User: The target is the very-short-patch-repair endonuclease from Actinomycetes: MAKRRRDHEAGYVLDLIDSLLDEPSAREHRFDWLRGDPGKSGRTVRLPVDAYWPDRALVVEVYERQHDEAVAHFDKPDRLTVSGVHRGEQRRLYDERRRTLVPAHGLTLLIVRTSQLTVDARGRLVRDVESDTATLRTLVEGALAAPGRVHENTPT

The starting minibinder is: DEEFDDFLNSILSQFLSFLGSSGISYEDFEITEESIDQMVKQYKKYSKNMDKKDEKEFKKSFRKFMKENKGYSALQIMMQFLVYYHNKKNQ

Predicted complex (target, then binder):
Amino acid sequence: MAKRRRDHEAGYVLDLIDSLLDEPSAREHRFDWLRGDPGKSGRTVRLPVDAYWPDRALVVEVYERQHDEAVAHFDKPDRLTVSGVHRGEQRRLYDERRRTLVPAHGLTLLIVRTSQLTVDARGRLVRDVESDTATLRTLVEGALAAPGRVHENTPT
Amino acid sequence: DEEFDDFLNSILSQFLSFLGSSGISYEDFEITEESIDQMVKQYKKYSKNMDKKDEKEFKKSFRKFMKENKGYSALQIMMQFLVYYHNKKNQ
Repeated sequence: MAKRRRDHEAGYVLDLIDSLLDEPSAREHRFDWLRGDPGKSGRTVRLPVDAYWPDRALVVEVYERQHDEAVAHFDKPDRLTVSGVHRGEQRRLYDERRRTLVPAHGLTLLIVRTSQLTVDARGRLVRDVESDTATLRTLVEGALAAPGRVHENTPT
Repeated sequence: DEEFDDFLNSILSQFLSFLGSSGISYEDFEITEESIDQMVKQYKKYSKNMDKKDEKEFKKSFRKFMKENKGYSALQIMMQFLVYYHNKKNQ
């Protein structure tokens, strides 16, 4: 059984939403109509979404702090970033596909940023279940009240 | 339907590329009669059985869909309509 090596923050958030909705989500769900660009071989692969609740027609994507301004900056050996820069740009384009195609198929997309929950001074989740659940309840209820749209709370 | 899914992703990729190269924010993009004509043209490439009556129905349906779906970006309306129209024809 494979486990994520590190950060379980997305899993924590999604588990709370499962509890709120009293419905288990399909994690890393792949819709046939949501695909990446063809690679060098000409093949496309389906792109995952973080979680999908079929009975609510709801998709959630959890954006963690690192999602933001990853600057492939500077001459560090993670010039992996030449690849990472390409992956960062590709990630933004794929996020745009999710934002467009999920509602196009009659589903609701809620984007949850971990910074909207209780975080410490470094931006890491404190995991205050009561306060986080209250926040997530508000976000999920707002999304379900206006279905078939993208809901993202932009704190800026 | 794999063929439709490929068409949909291809047309979305083309629109995103066009907007990027033109410097137009997709939020500033507005649907015009030319946009509607272009949508018909692209859908005809996918659906090879579309006659003139079908084209008129497509445009009429699209204009109705636009009126009923205010509050979405033009790109979202276009993609939502393609999915809606495709599903309607395959009921």

Reply: All structures and binding effects here are computed rather than measured, so they may be mistaken.

User: Binder Gly20, in helix 1, has no steady contact with the target. Is G20E enhancing, neutral or detrimental for affinity?

Reply: Strongly enhancing, by prediction. Glu20 forms a salt bridge with target Arg92 and rests against Leu93, despite the like charge of Glu89 nearby. A side chain here probably fills unused space, and replacing glycine may steady the helix. This mutant becomes the parent.

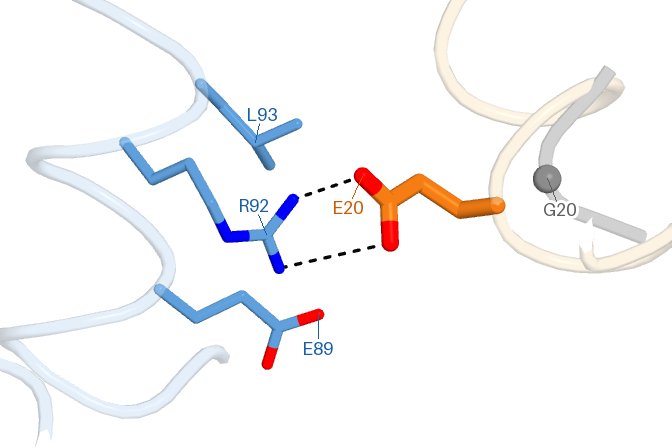
G20E, with the old residue in gray, the new in orange, and target Glu89, Arg92 and Leu93 in blue. In every panel, a dashed line is a polar contact in that particular model; the text goes by what most predictions agree on, which may be fewer bonds.

User: Binder Tyr72, in a loop, lies against target Gly148 and Arg149 and hydrogen-bonds to the Gly148 backbone. Does Y72K weaken or strengthen the grip?

Reply: It greatly weakens the predicted grip. Lys72 finds no lasting contact, and binder Gly71 loses its backbone bond to target Arg149, although binder Leu75 and Gln80 gain contacts. The ring likely holds the two loops together, while lysine may be repelled by the arginine.

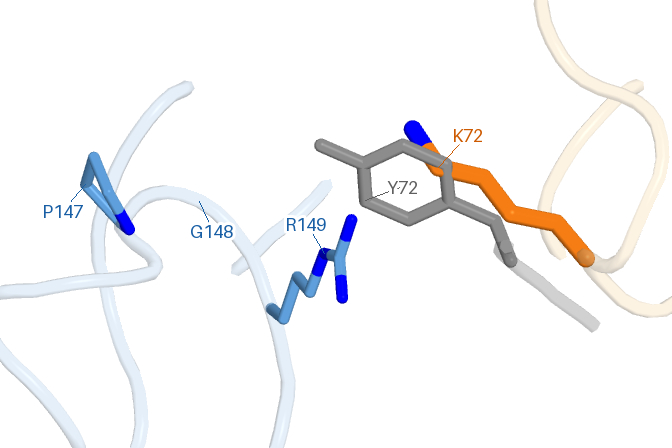
Y72K beside target Pro147, Gly148 and Arg149.

User: Binder loop residue Tyr26 touches target Glu96. Tell me whether the Y26F mutant gains or loses affinity.

Reply: It gains predicted affinity. Phe26 touches target Leu93 as well as Glu96, and binder Glu20 now meets target Glu89. Without its hydroxyl, the ring probably sits more comfortably beside the nonpolar leucine. The parent now carries G20E/Y26F.

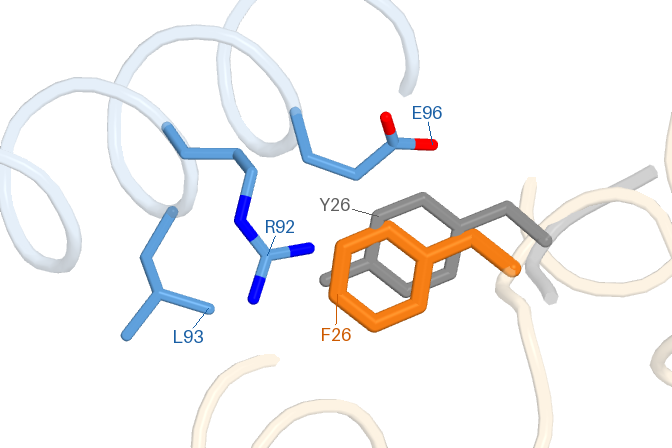
Y26F beside target Arg92, Leu93 and Glu96.

User: Binder Asn9, in helix 1, hydrogen-bonds to the backbone of target Trp33 and Arg35. Is N9Q harmful or helpful to the complex?

Reply: Very harmful, in the model. Gln9 still touches and bonds to target Arg35 but loses Trp33, and several contacts elsewhere disappear. The extra methylene seems to leave the amide unable to bridge both backbone sites.

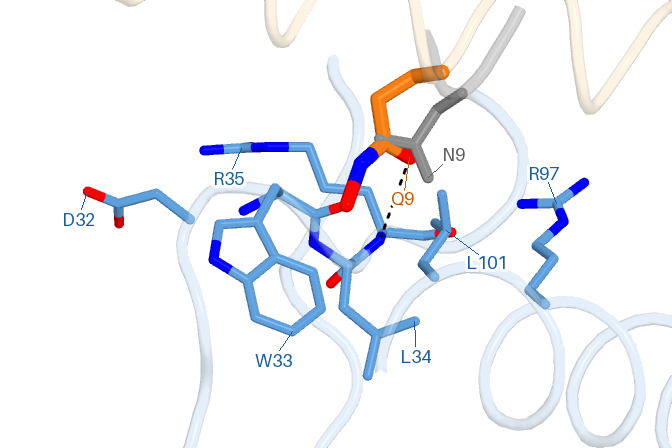
N9Q with target Trp33, Leu34 and Arg35.

User: Binder Asp5, also in helix 1, leans on target Trp33. How does D5E affect recognition of the target?

Reply: Recognition is predicted to suffer. Glu5 keeps Trp33 and adds a hydrogen bond to target His105, but binder Asn9 loses its bond to target Arg35, and binder Gln76 and Met79 lose some packing. The longer side chain may pull the helix out of alignment.

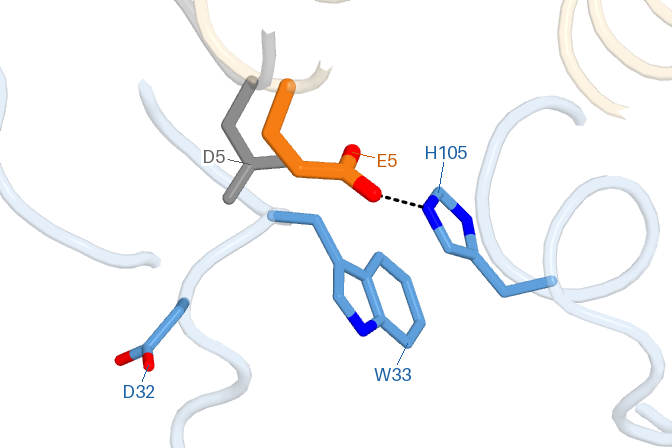
D5E with target Asp32, Trp33 and His105.

User: Binder Gln76, in helix 4, hydrogen-bonds to the backbone of target Arg99 and touches Pro103. Classify Q76E: enhancing, neutral or detrimental?

Reply: Severely detrimental to computed affinity. The mutant cannot be placed reliably on the target, so its contacts are unknown. Glutamine can donate a hydrogen bond to a backbone carbonyl and charged glutamate cannot, which may explain the loss.

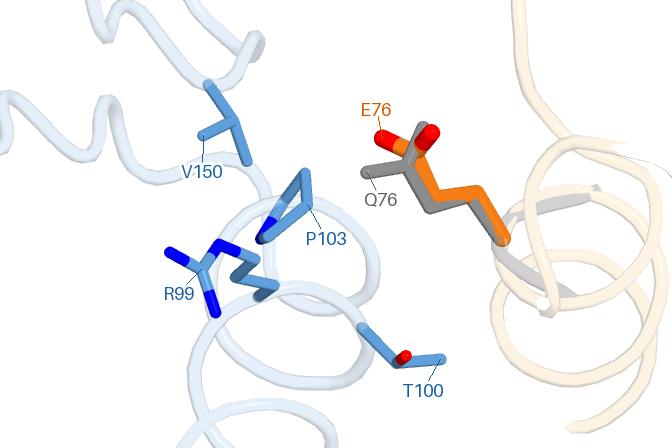
Q76E overlaid on the parent's pose, with target Arg99, Thr100 and Pro103.

User: Binder Glu20 pairs with target Arg92 and touches Glu89. Does E20D loosen or tighten the grip?

Reply: Neither; the predicted grip is essentially unchanged. Asp20 lacks the salt bridge, touches target Leu93 and stays near Glu89. This suggests that the bridge itself is not essential to the gain over glycine. The parent keeps Glu20.

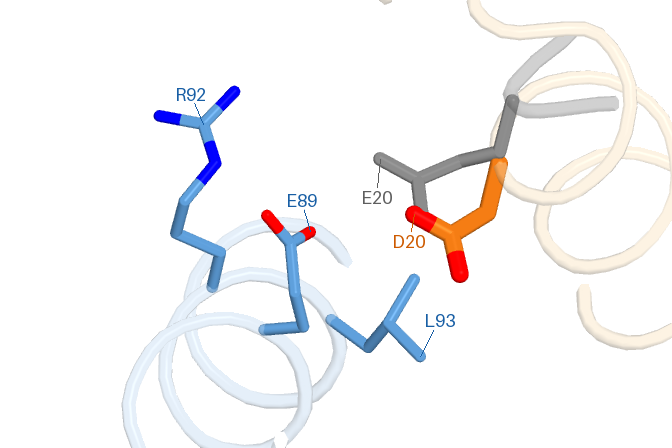
E20D beside target Glu89, Arg92 and Leu93.

User: Binder Leu75, in helix 4, only grazes target Glu96 and Thr100. Does the L75V mutant gain or lose affinity?

Reply: It loses a great deal of predicted affinity. Val75 just brushes Thr100, and binder Lys70, Gly71 and Tyr72 lose their hydrogen bonds to target Gly148 and Arg149. Its own contacts hardly explain this; perhaps valine, less suited to helices, unsettles the preceding loop.

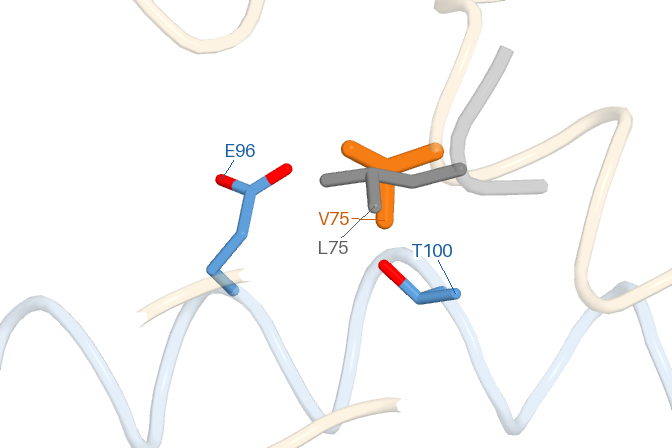
L75V with target Glu96 and Thr100.

User: Binder Gln80, further along helix 4, sits against target Ala104. Does Q80W harm or help the complex?

Reply: It is expected to do substantial harm. Trp80 still meets Ala104, but binder Asn9 and Phe26 lose some packing, and Lys70 loses its backbone bond to target Arg149. The bulky ring may keep the binder from seating closely.

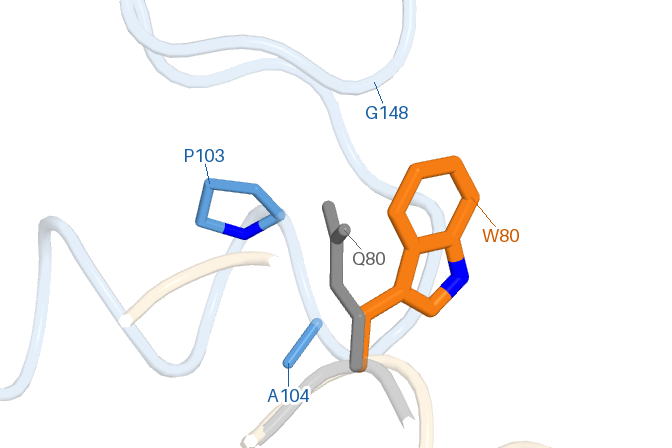
Q80W near target Pro103, Ala104 and Gly148.

User: Binder Leu16, in helix 1, contacts target Leu93 and Glu96. What does L16Q do to recognition?

Reply: Modelled recognition suffers badly. Gln16 still touches target Leu93 and hydrogen-bonds to its backbone and to Arg97. However, binder Ser13 loses its own bond to Arg97, and binder Lys70 and Tyr72 lose bonds too. The new polar contacts probably cannot repay the cost of burying an amide in place of leucine.

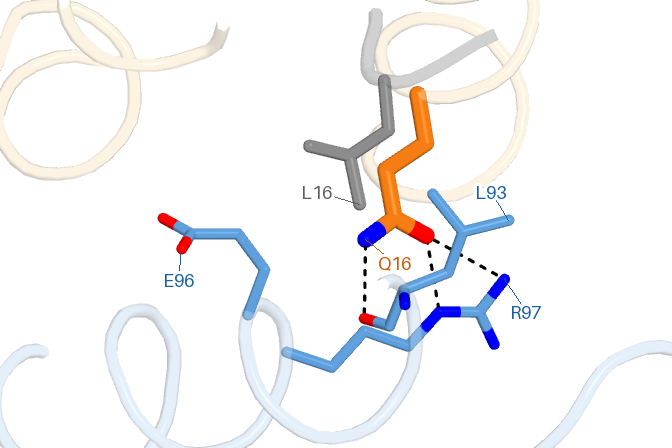
L16Q with target Leu93, Glu96 and Arg97.

User: Return to binder Gln76, which engages target Arg99 and Pro103. Is Q76W enhancing, neutral or detrimental?

Reply: Highly detrimental in the prediction, with no dependable binding arrangement. Tryptophan is probably too large and, like glutamate, unable to reproduce the amide's bond to the target backbone.

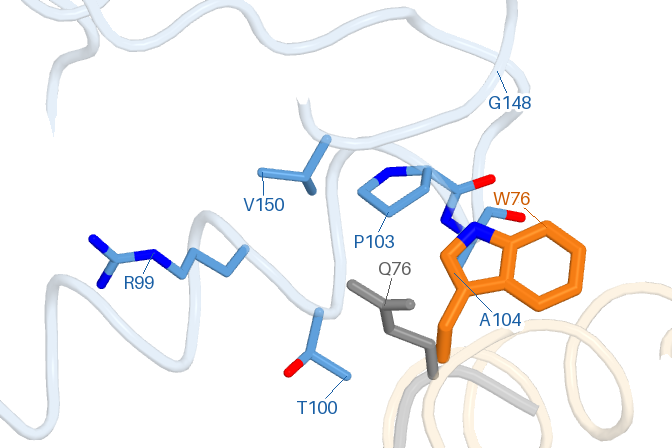
Q76W overlaid on the parent's pose, with target Arg99, Thr100, Pro103 and Ala104.

User: At binder Asp5, against target Trp33, does D5M weaken or strengthen the grip?

Reply: It sharply weakens the computed grip. Met5 moves to target Ala104 and His105, and the binder shifts. New hydrogen bonds form to target Arg149 and Val150, but binder Asn9 loses its hold on target Trp33 and Arg35. As with glutamate, reaching His105 seems to come at Asn9's expense.

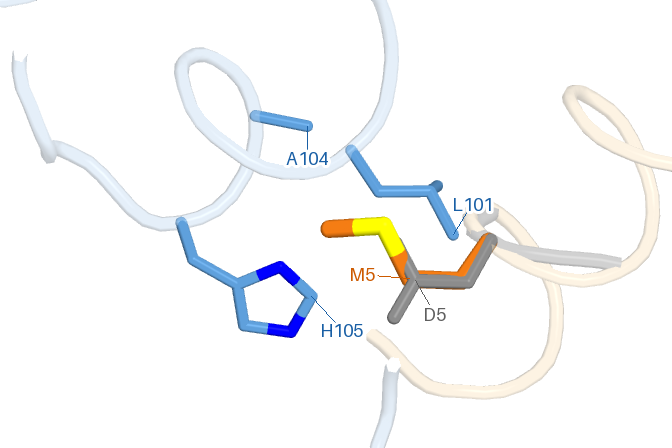
D5M with the parent overlaid on the new pose, near target Leu101, Ala104 and His105.

User: Binder Leu12, in helix 1, nestles among target Arg97, Thr100 and Leu101. Tell me whether L12F gains or loses affinity.

Reply: Predicted affinity falls steeply, and the mutant's placement is too uncertain to assign contacts. A space that suits leucine may be too tight for a rigid aromatic ring.

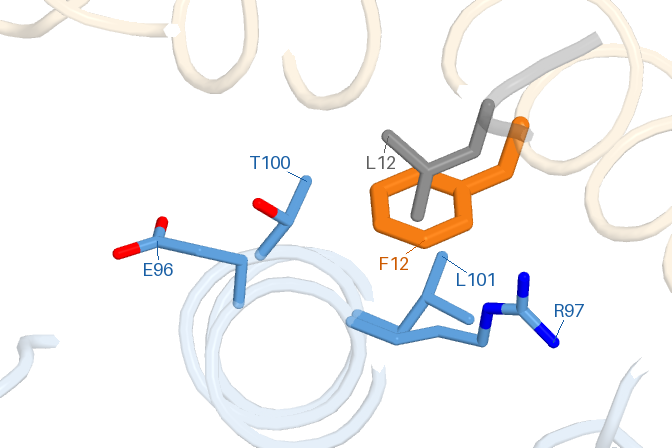
L12F among target Glu96, Arg97, Thr100 and Leu101.

User: Binder Gln80 contacts target Ala104. Is Q80S harmful or helpful?

Reply: Neither; it is predicted to be roughly neutral. Ser80 retains the Ala104 contact. Binder Lys70 loses its bond to target Arg149, as in Q80W, so that loss alone is unlikely to explain tryptophan's penalty; bulk is more plausible. The parent keeps Gln80.

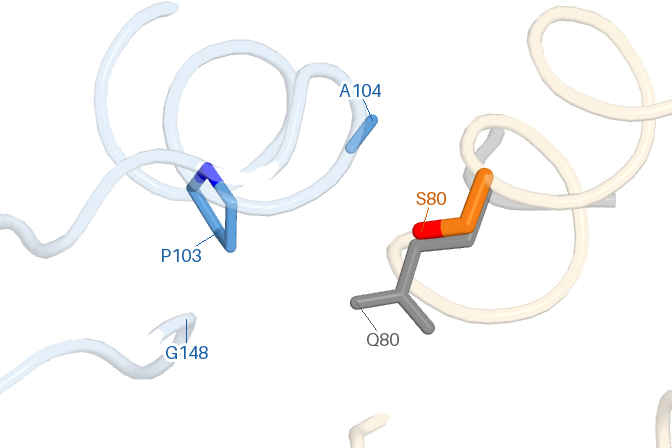
Q80S near target Pro103, Ala104 and Gly148.

User: How does L12Y affect recognition, given binder Leu12's contacts with target Arg97, Thr100 and Leu101?

Reply: Recognition is expected to suffer greatly, and no reliable pose emerges. Tyrosine probably crowds the site as phenylalanine would, with a hydroxyl to accommodate as well.

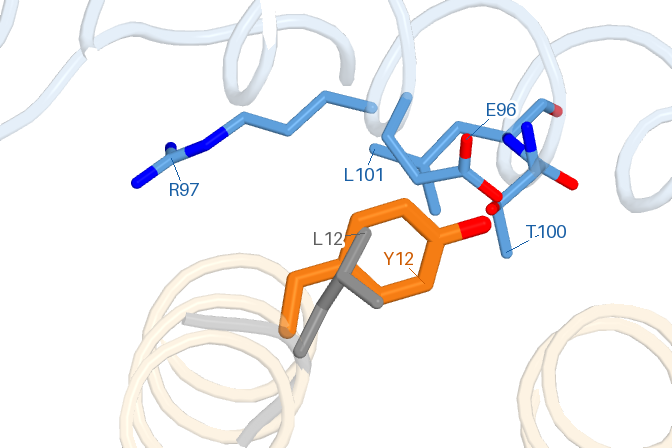
L12Y overlaid on the parent's pose, with target Arg97, Thr100 and Leu101.

User: Which design is best overall?

Reply: G20E/Y26F, which has a confidently modelled interface and is predicted to bind far better than the starting design: DEEFDDFLNSILSQFLSFLESSGISFEDFEITEESIDQMVKQYKKYSKNMDKKDEKEFKKSFRKFMKENKGYSALQIMMQFLVYYHNKKNQ

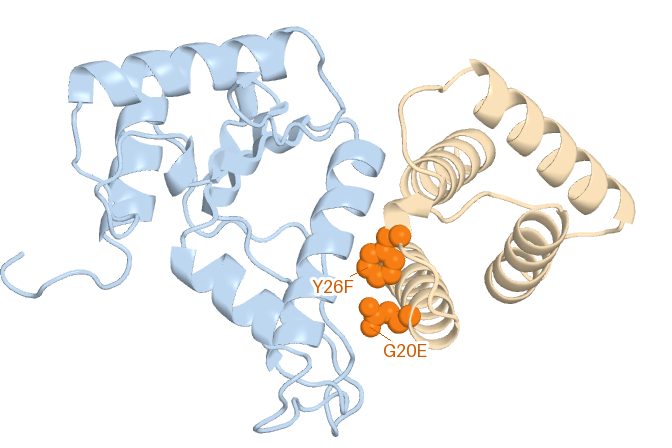
The final complex, with the target in pale blue, the binder in pale orange and the G20E/Y26F side chains as orange spheres.

User: What does this target want from a binder?

Reply: The predictions favor close nonpolar packing along the target helix bearing Leu93, Thr100 and Leu101, supplied by leucines at binder positions 12 and 16 and phenylalanine at 26. At binder position 20, near target Arg92, glutamate is much preferred to glycine, and aspartate does about as well.

They also favor precise hydrogen bonds to the target backbone: binder Asn9 to Trp33 and Arg35, binder Gln76 to Arg99, and binder Tyr72 to Gly148. The binder's short Asp5 and its Leu75 appear to support those bonds indirectly, while position 80 accepts glutamine or serine.

In the binder, they argue against aromatic rings at 12, tryptophan at 76 or 80, longer side chains at 5 or 9, glutamine at 16, lysine at 72, valine at 75 and glutamate at 76. A new hydrogen bond seems a poor trade when it displaces existing ones.